Edits to a minibinder against ribonuclease VapC

The target is ribonuclease VapC from Pseudomonadota.

Target sequence: MIVVDCSYTMAMVMPDEQLPASIHQAIEGRLVAPALWPFEVANVLRNVVRRGRLQSDEIAEVCARLDVYGIEVLGHLDVAIQQRFAAAVAHDLTAYDAAYVDLAVQRRCPLATVDSRMAAAAQRAGVTVLN

Starting binder sequence: QFDEDLKKLYAVLAKWKRRVLRHDGGKDPEDRELAYKLIDIMHNPRKYSSEELEKLMSKVEEKYGLDPDDVDQ

The predicted pose of the binder on its target:
Amino acid sequence: MIVVDCSYTMAMVMPDEQLPASIHQAIEGRLVAPALWPFEVANVLRNVVRRGRLQSDEIAEVCARLDVYGIEVLGHLDVAIQQRFAAAVAHDLTAYDAAYVDLAVQRRCPLATVDSRMAAAAQRAGVTVLN
Amino acid sequence: QFDEDLKKLYAVLAKWKRRVLRHDGGKDPEDRELAYKLIDIMHNPRKYSSEELEKLMSKVEEKYGLDPDDVDQ
Repeated sequence: MIVVDCSYTMAMVMPDEQLPASIHQAIEGRLVAPALWPFEVANVLRNVVRRGRLQSDEIAEVCARLDVYGIEVLGHLDVAIQQRFAAAVAHDLTAYDAAYVDLAVQRRCPLATVDSRMAAAAQRAGVTVLN
Repeated sequence: QFDEDLKKLYAVLAKWKRRVLRHDGGKDPEDRELAYKLIDIMHNPRKYSSEELEKLMSKVEEKYGLDPDDVDQ
């Protein structure tokens, strides 16, 4: 099991990004993400079209590539709002980014990310980082 | 024609990943190297010439016998 964040997801599927160095290790594992992940990915795809990085007719192919990787959305943790705030402060991340690190901690599995702040927080929490 | 080759690549990758996750296949080094090559092609379709893609697709068809039912999944 490997938790993937939005940055790693984009590196896997965007034609103008280099594939992650760990892609072969990641693809051989069960890939998972928290419930916020599909909203975050959809928002990034919207923004890359608005900024002209991709054309709208390229999105269907990007989504088809994403489907091949088979990233499974897991249910969110039953965590009180105050605990989510405390996690964000402790990790020095947004509450959204902290949710990826916390899922990897809970599942005792690696986190795949190319975001340096999230990677540093995961390492401090004893999580193996794939990049 | 390129869209048809992409559909076949996706089907082969999906089949390989199912085998790896079930631990009932995907350990053959040749199958693994082929899957890794297909990932690179899927990510970088403009990097490869039509001739390179045709050679690879002939190898894939010979090895996997491309089942239409698997492709249409």

Every structure and binding outcome described here is a computational prediction, and none has been measured in an experiment.

Trial 1 makes p.Lys63His in the starting binder, and the design ranks better. Position 63 lies in the binder's third helix, and neither lysine nor histidine keeps a steady contact with the target, so the interface does not explain the gain. This variant becomes the template, the best design so far, on which further edits are made and against which they are judged.

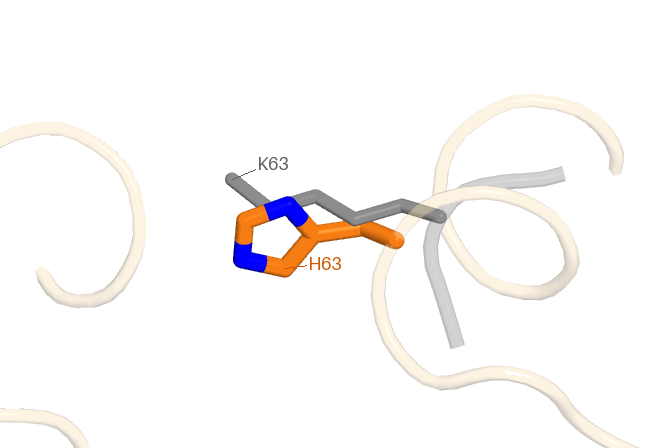
The site of p.Lys63His has no target residue near enough to draw; close-ups show the old side chain in gray, the new one in orange and target residues in blue. These views use one predicted model apiece and draw its polar contacts as dashes; the discussion ignores those that don't recur across predictions.

Trial 2 combines p.Tyr10Asn/p.Leu21Phe, and predicted binding is much weaker. Both positions are in the binder's first helix, where Tyr10 rests on the target's Ala64 and Val68, and Leu21 on its Gly29 and Arg30. The variant cannot be placed reliably on the target. Asparagine may be too small and polar, or phenylalanine too bulky, but the effects cannot be separated.

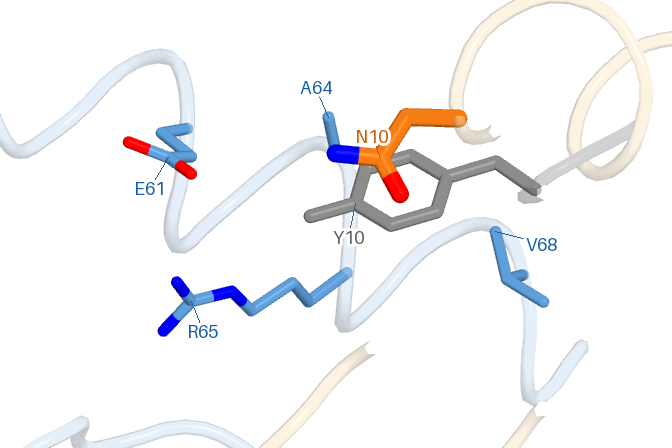
The p.Tyr10Asn edit is shown with target residues Glu61, Ala64, Arg65 and Val68.

With p.Trp16Tyr/p.Tyr36Phe, trial 3 ranks far worse. In the template, Trp16 of the first helix covers the target's Ile27 and Glu28, while Tyr36 of the second lies against the target's His24 and hydrogen bonds to Glu28. Phe36 touches His24, Ile27 and Glu28 but has no hydroxyl to donate. Tyr16 now bonds to Glu28, yet gives up the tryptophan's packing. Moving the hydroxyl does not appear to preserve the arrangement, though either edit could be responsible.

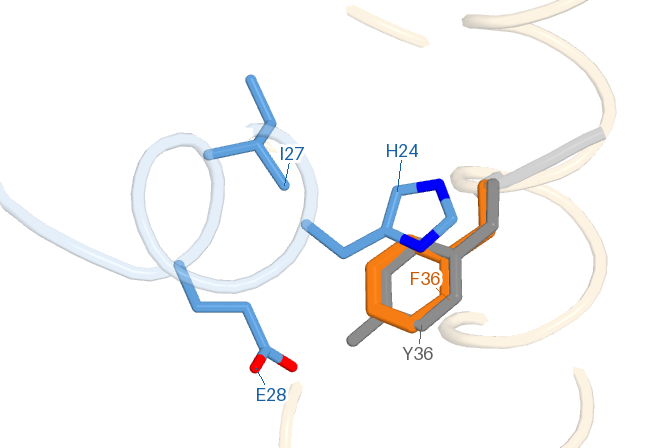
The p.Tyr36Phe edit is shown with the target's His24, Ile27 and Glu28.

Trial 4 makes p.Trp16Val alone, and the result is expected to be a much weaker binder. Valine has no lasting contact with the target, and the neighboring binder residue Lys17 loses its hydrogen bonds to the backbone of the target's Ile27 and Gly29. The broad indole ring probably both covers this surface and helps seat the helix, which a short hydrophobic side chain cannot do.

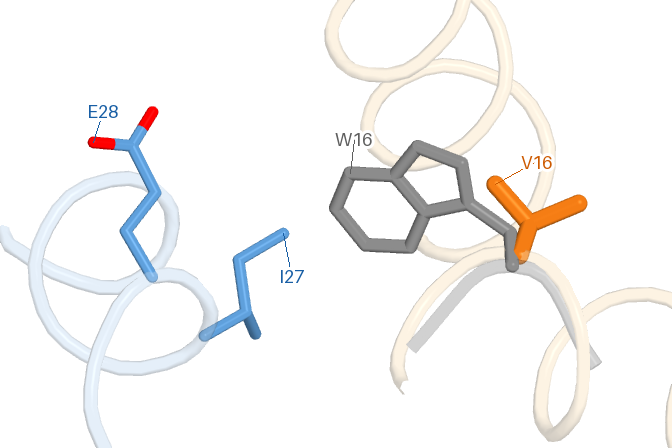
The p.Trp16Val edit appears beside target residues Ile27 and Glu28.

In trial 5, p.Lys17Phe ranks far below the template. Phenylalanine finds nonpolar contacts with the target's Ile27, Val68 and Tyr69, but cannot replace the lysine's backbone hydrogen bonds. The binder's Trp16 and Val20 also lose their packing. Ile27 ends a target helix, where exposed carbonyl oxygens would suit an ammonium group, and extra hydrophobic contact seems a poor substitute.

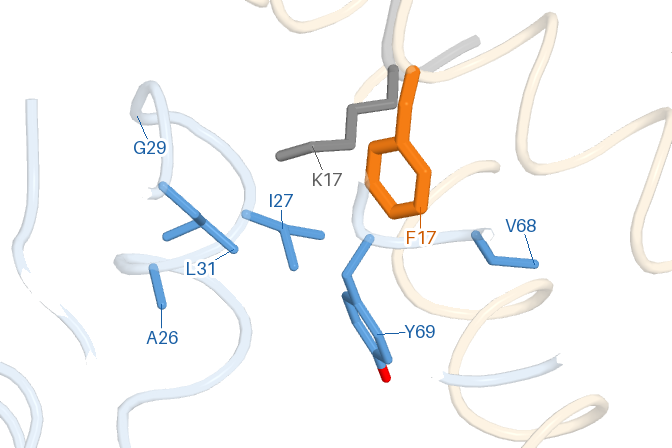
The p.Lys17Phe edit is drawn among target residues including Ile27, Gly29, Val68 and Tyr69.

Trial 6 pairs p.Trp16Met/p.Arg32Ala, and predicted binding is again much weaker. Met16, like valine before it, makes no steady contact. Arg32, in the binder's second helix, lies against the target's Glu28 and forms a salt bridge with it, whereas alanine only grazes it. Glu28 thus loses both its aromatic cover and its charge partner, and the cost of the arginine edit alone is unknown.

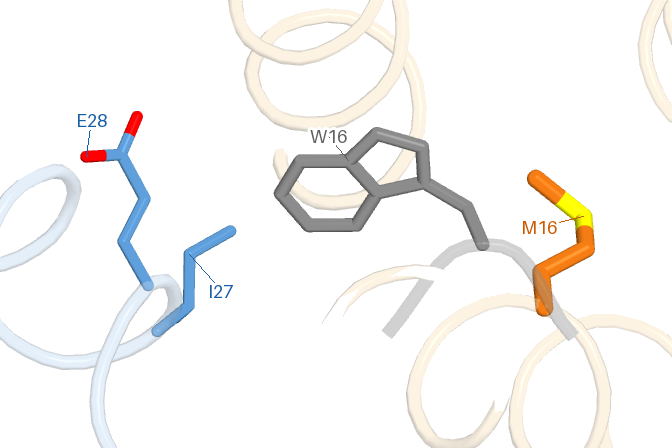
The p.Trp16Met edit is shown with the target's Ile27 and Glu28.

Trial 7 introduces p.Tyr36Leu, which ranks far worse. Leucine keeps contact with the target's His24 and adds Ile27, but the hydrogen bond to Glu28 is gone, and the binder's Trp16 comes away from that glutamate too. Nonpolar packing alone seems insufficient at position 36.

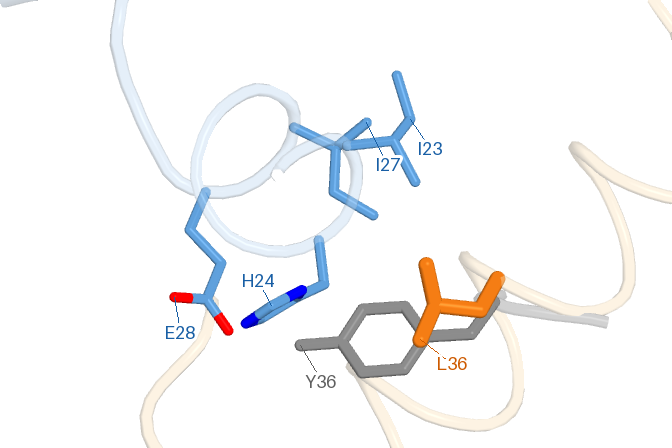
The p.Tyr36Leu edit is shown with target residues Ile23, His24, Ile27 and Glu28.

The p.Arg32Tyr/p.His43Phe variant of trial 8 is expected to be a far weaker binder. In the template, His43 of the second helix hydrogen bonds to the backbone of the target's Met12, Met14 and Glu17 and touches its Leu19. Phenylalanine lacks the ring nitrogens for those bonds, and Tyr32 lacks the charge for a salt bridge with the target's Glu28. No dependable binding mode emerges, and either loss might account for that.

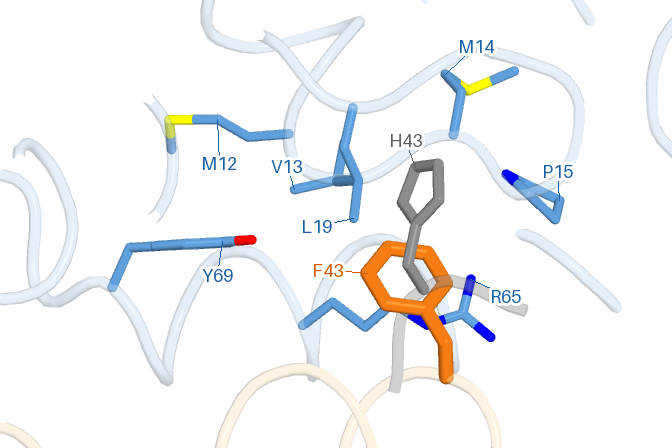
The p.His43Phe edit is drawn with target residues including Met12, Met14, Pro15 and Leu19.

Trial 9 tests p.Tyr36Gln/p.Asn44Val and ranks much worse. Glutamine can donate a hydrogen bond, but is shorter than tyrosine and has no ring to lay against the target's His24. Asn44, in the loop after the binder's second helix, only brushes the target's Pro15. The variant's placement is too uncertain to read contacts from. The leucine result makes position 36 a likely cause, without clearing Val44.

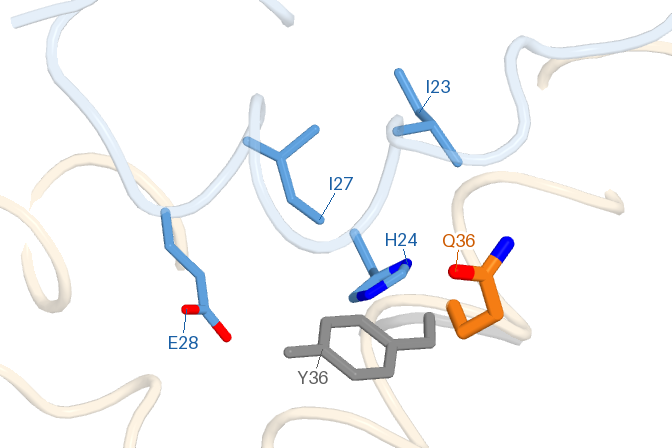
The p.Tyr36Gln edit appears with the target's Ile23, His24, Ile27 and Glu28.

For p.Tyr36Glu in trial 10, predicted binding is far weaker. Glutamate still touches the target's His24, but the bond to Glu28 disappears, as does the packing of the binder's Trp16 on that residue. A donor has been replaced by a carboxylate near another carboxylate, so repulsion may add to the loss. New contacts from the binder's Phe2 to the target's Glu61 and Ala64 do not compensate.

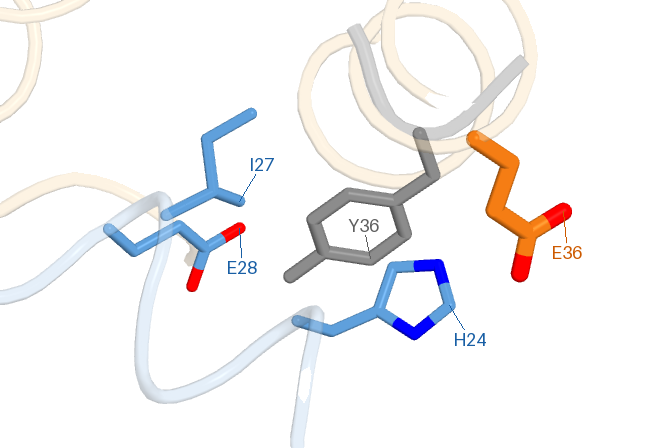
The p.Tyr36Glu edit is shown beside target residues His24, Ile27 and Glu28.

Trial 11 makes p.Lys17Gly, and the design ranks far worse. With no side chain, position 17 loses its hydrogen bonds to the target backbone and its contact with the target's Tyr69, retaining only a faint touch on Val68. The binder's Trp16 leaves the target's Ile27 and Glu28, as it does with Phe17. This points again to the missing lysine, although glycine may also loosen the helix.

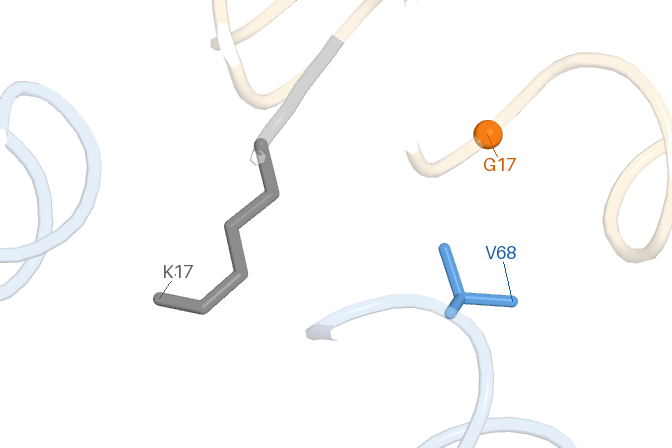
The p.Lys17Gly edit is shown with the target's Val68, with the old binder superimposed on the new pose.

Trial 12, p.Tyr10Lys/p.Leu13Asn, gives what is expected to be a much weaker binder. Tyr10 and Leu13 sit a turn apart on the binder's first helix, and both lean on the target's Val68. After the edits, the model finds no trustworthy pose. Charged and polar groups plausibly suit this nonpolar patch badly, but neither edit is tested alone.

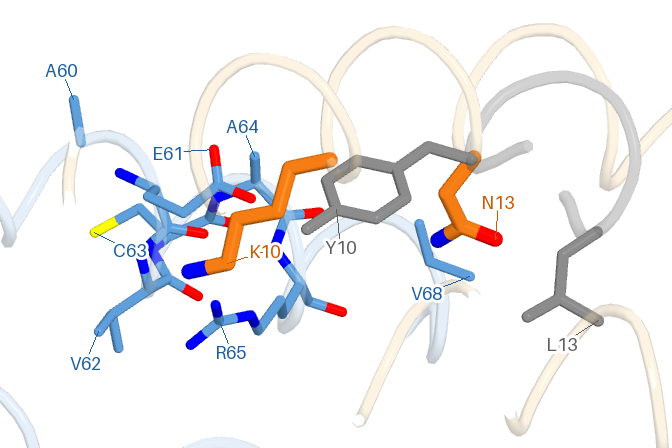
The p.Tyr10Lys/p.Leu13Asn variant is superimposed on the template's pose, with target residues including Glu61, Ala64, Arg65 and Val68.

In trial 13, p.Tyr36Asp ranks much worse. Aspartate touches the target's His24 and even hydrogen bonds to it, but has no bond to Glu28. The binder's Trp16 and Val20 lose contact with that glutamate, and Lys17 loses its bond to the target's Gly29. A hydrogen bond to a different partner seems unable to replace the tyrosine's.

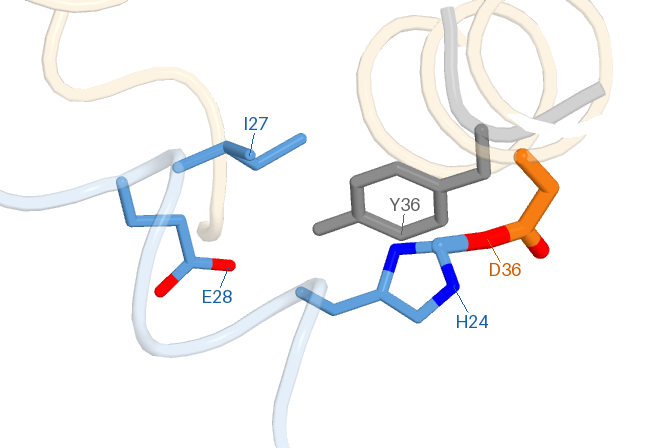
The p.Tyr36Asp edit is drawn with the target's His24, Ile27 and Glu28.

Trial 14 makes p.Ile39Leu, and predicted binding is stronger. Ile39, in the binder's second helix, touches only the target's Ile27, whereas leucine reaches Leu19 and Ile23 as well. The binder's Leu13 also gains contact with Ile27. The two side chains are isomers, but leucine branches farther from the backbone, which probably lets it fill this hydrophobic patch more fully. The edit joins His63 in the template.

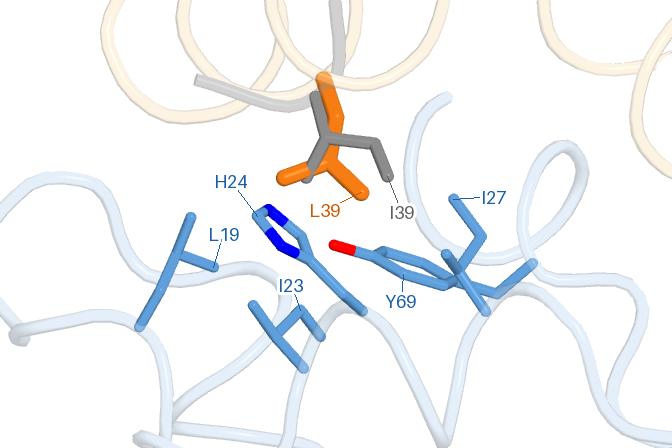
The p.Ile39Leu edit is shown among target residues Leu19, Ile23, His24, Ile27 and Tyr69.

Trial 15 repeats p.Tyr36Glu on the new template, and it ranks far worse. Glu36 again keeps contact with the target's His24 but not the bond to Glu28. The binder's Trp16 and Val20 separate from Glu28, and Leu13 gives up its recent contact with the target's Ile27. Better packing at position 39 does not appear to make the tyrosine dispensable.

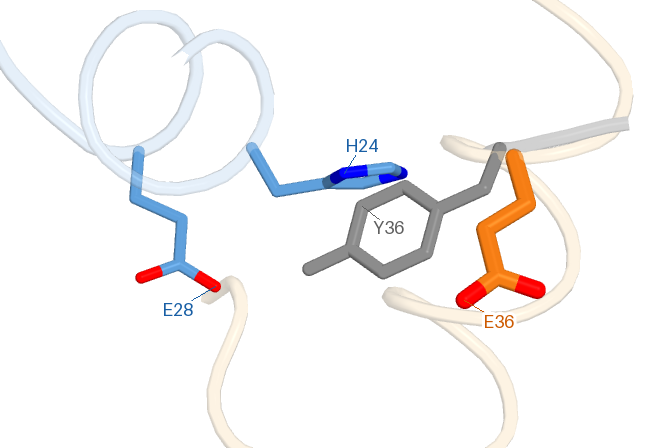
The p.Tyr36Glu edit is shown with the target's His24 and Glu28.

With p.Lys17Gln in trial 16, predicted binding is much weaker. In this template Lys17 bonds to the backbone of the target's Ile27, Gly29 and Tyr69, while glutamine merely skims Val68. The binder shifts, with its Phe2 settling on the target's Ala60, Glu61 and Ala64 and its Trp16 leaving Ile27 and Glu28. Since phenylalanine, glycine and a neutral donor all fall short, lysine's reach and positive charge probably matter together.

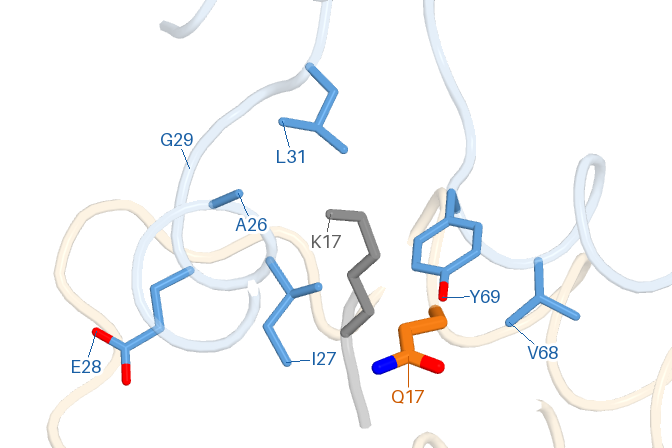
The p.Lys17Gln edit appears with target residues including Ile27, Gly29, Val68 and Tyr69.

Trial 17 introduces p.Tyr36Val and ranks far below the template. Valine has neither the ring that meets the target's His24 nor the hydroxyl that reaches Glu28, and the complex cannot be modelled with confidence. Because neutral and acidic replacements alike fare badly, the common cause is more likely loss of the tyrosine than charge repulsion.

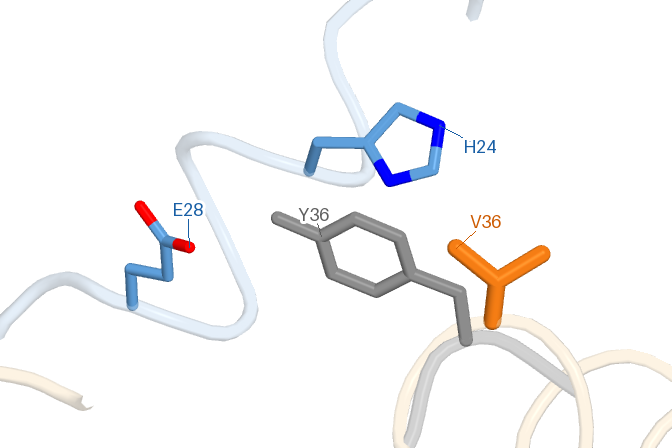
The p.Tyr36Val edit is drawn beside target residues His24 and Glu28.

Trial 18 combines p.Leu6Tyr/p.Tyr36Glu, and the design is expected to be a much weaker binder. Position 6, in the binder's first helix, makes only glancing contact with the target's Glu61 as either residue. Glu36 behaves as before, touching the target's His24 while the binder's Trp16 and Val20 lose hold of Glu28. That edit alone already causes a large drop, and Tyr6 does not rescue it.

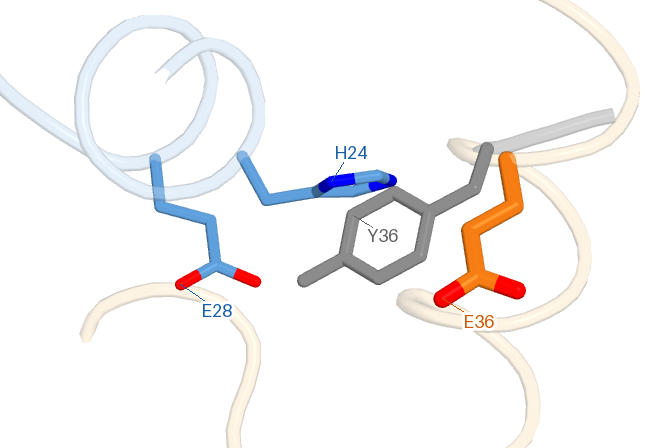
The p.Tyr36Glu edit from this pair is shown with the target's His24 and Glu28.

Trial 19 makes p.Tyr10Met/p.Ile41Val, and the design ranks better. In this template Tyr10 hydrogen bonds to the target's Glu61 and rests on Ala64 and Val68. Methionine gives up the bond, keeps both nonpolar contacts and adds one with Arg65, perhaps because its flexible chain follows the helix surface closely. Position 41, in the binder's second helix, has no steady target contact before or after. Only Met10 has a visible role at the interface, but the gain belongs to the pair, and both edits are kept.

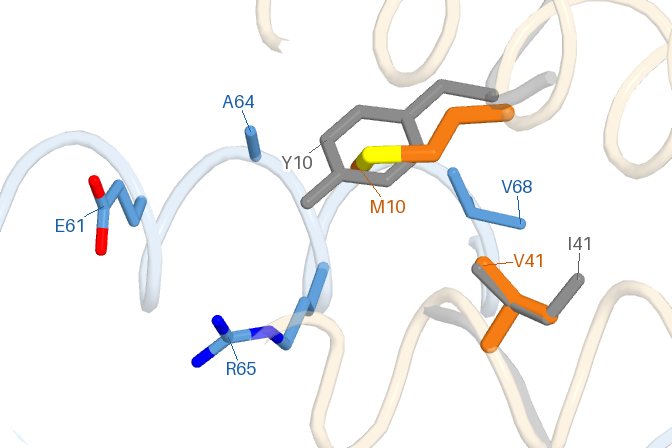
The p.Tyr10Met/p.Ile41Val variant is shown with target residues Glu61, Ala64, Arg65 and Val68.

The best design overall carries p.Tyr10Met/p.Ile39Leu/p.Ile41Val/p.Lys63His. It ranks far better than the starting binder, and its interface is predicted with confidence.

Final binder sequence: QFDEDLKKLMAVLAKWKRRVLRHDGGKDPEDRELAYKLLDVMHNPRKYSSEELEKLMSKVEEHYGLDPDDVDQ

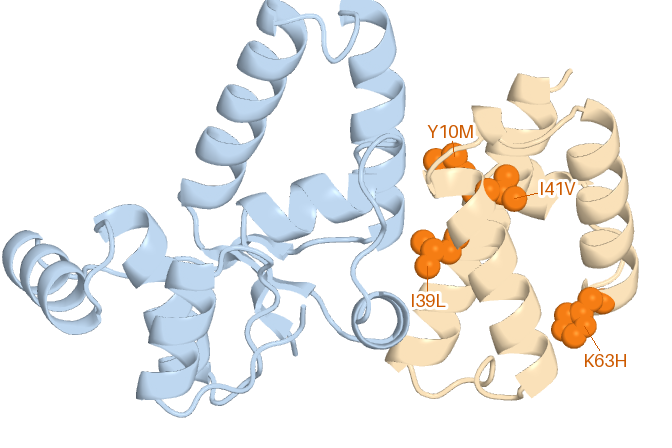
The whole final complex is shown with the target in pale blue, the binder in pale orange and the side chains that differ from the start as orange spheres.

The predictions favor a binder that surrounds the target's Ile27 and Glu28 with well-matched side chains. The clearest preferences are for a large aromatic at 16, lysine at 17 to reach the target backbone, and tyrosine at 36 to lie on His24 while bonding to Glu28. The binder's Val20 and Arg32 complete the cluster around Glu28, and its His43 bonds to the target backbone at Met12, Met14 and Glu17. Arg32 and His43 look worth keeping, although they are changed only alongside other positions.

On the target's hydrophobic surfaces, the predictions favor nonpolar side chains of suitable shape. Leucine is preferred to isoleucine at 39, where it finally meets the target's Ile23, Ile27 and Tyr69. The binder's Met10, Leu13 and Met42 gather around the target's Val68, and its Leu21 lies on Gly29 and Arg30. Met42 also makes a backbone hydrogen bond to the target's Arg65, and the binder's Arg46 forms a salt bridge with Glu58, but neither position is tested.

The changes to avoid are smaller side chains at 16, loss of the long cation at 17, and aliphatic or acidic residues at 36. Polar replacements at 10 and 13 also look unfavorable, on the weaker evidence of paired edits. The predictions favor refining the packing while leaving the hydrogen bonds to Glu28 and the target backbone intact.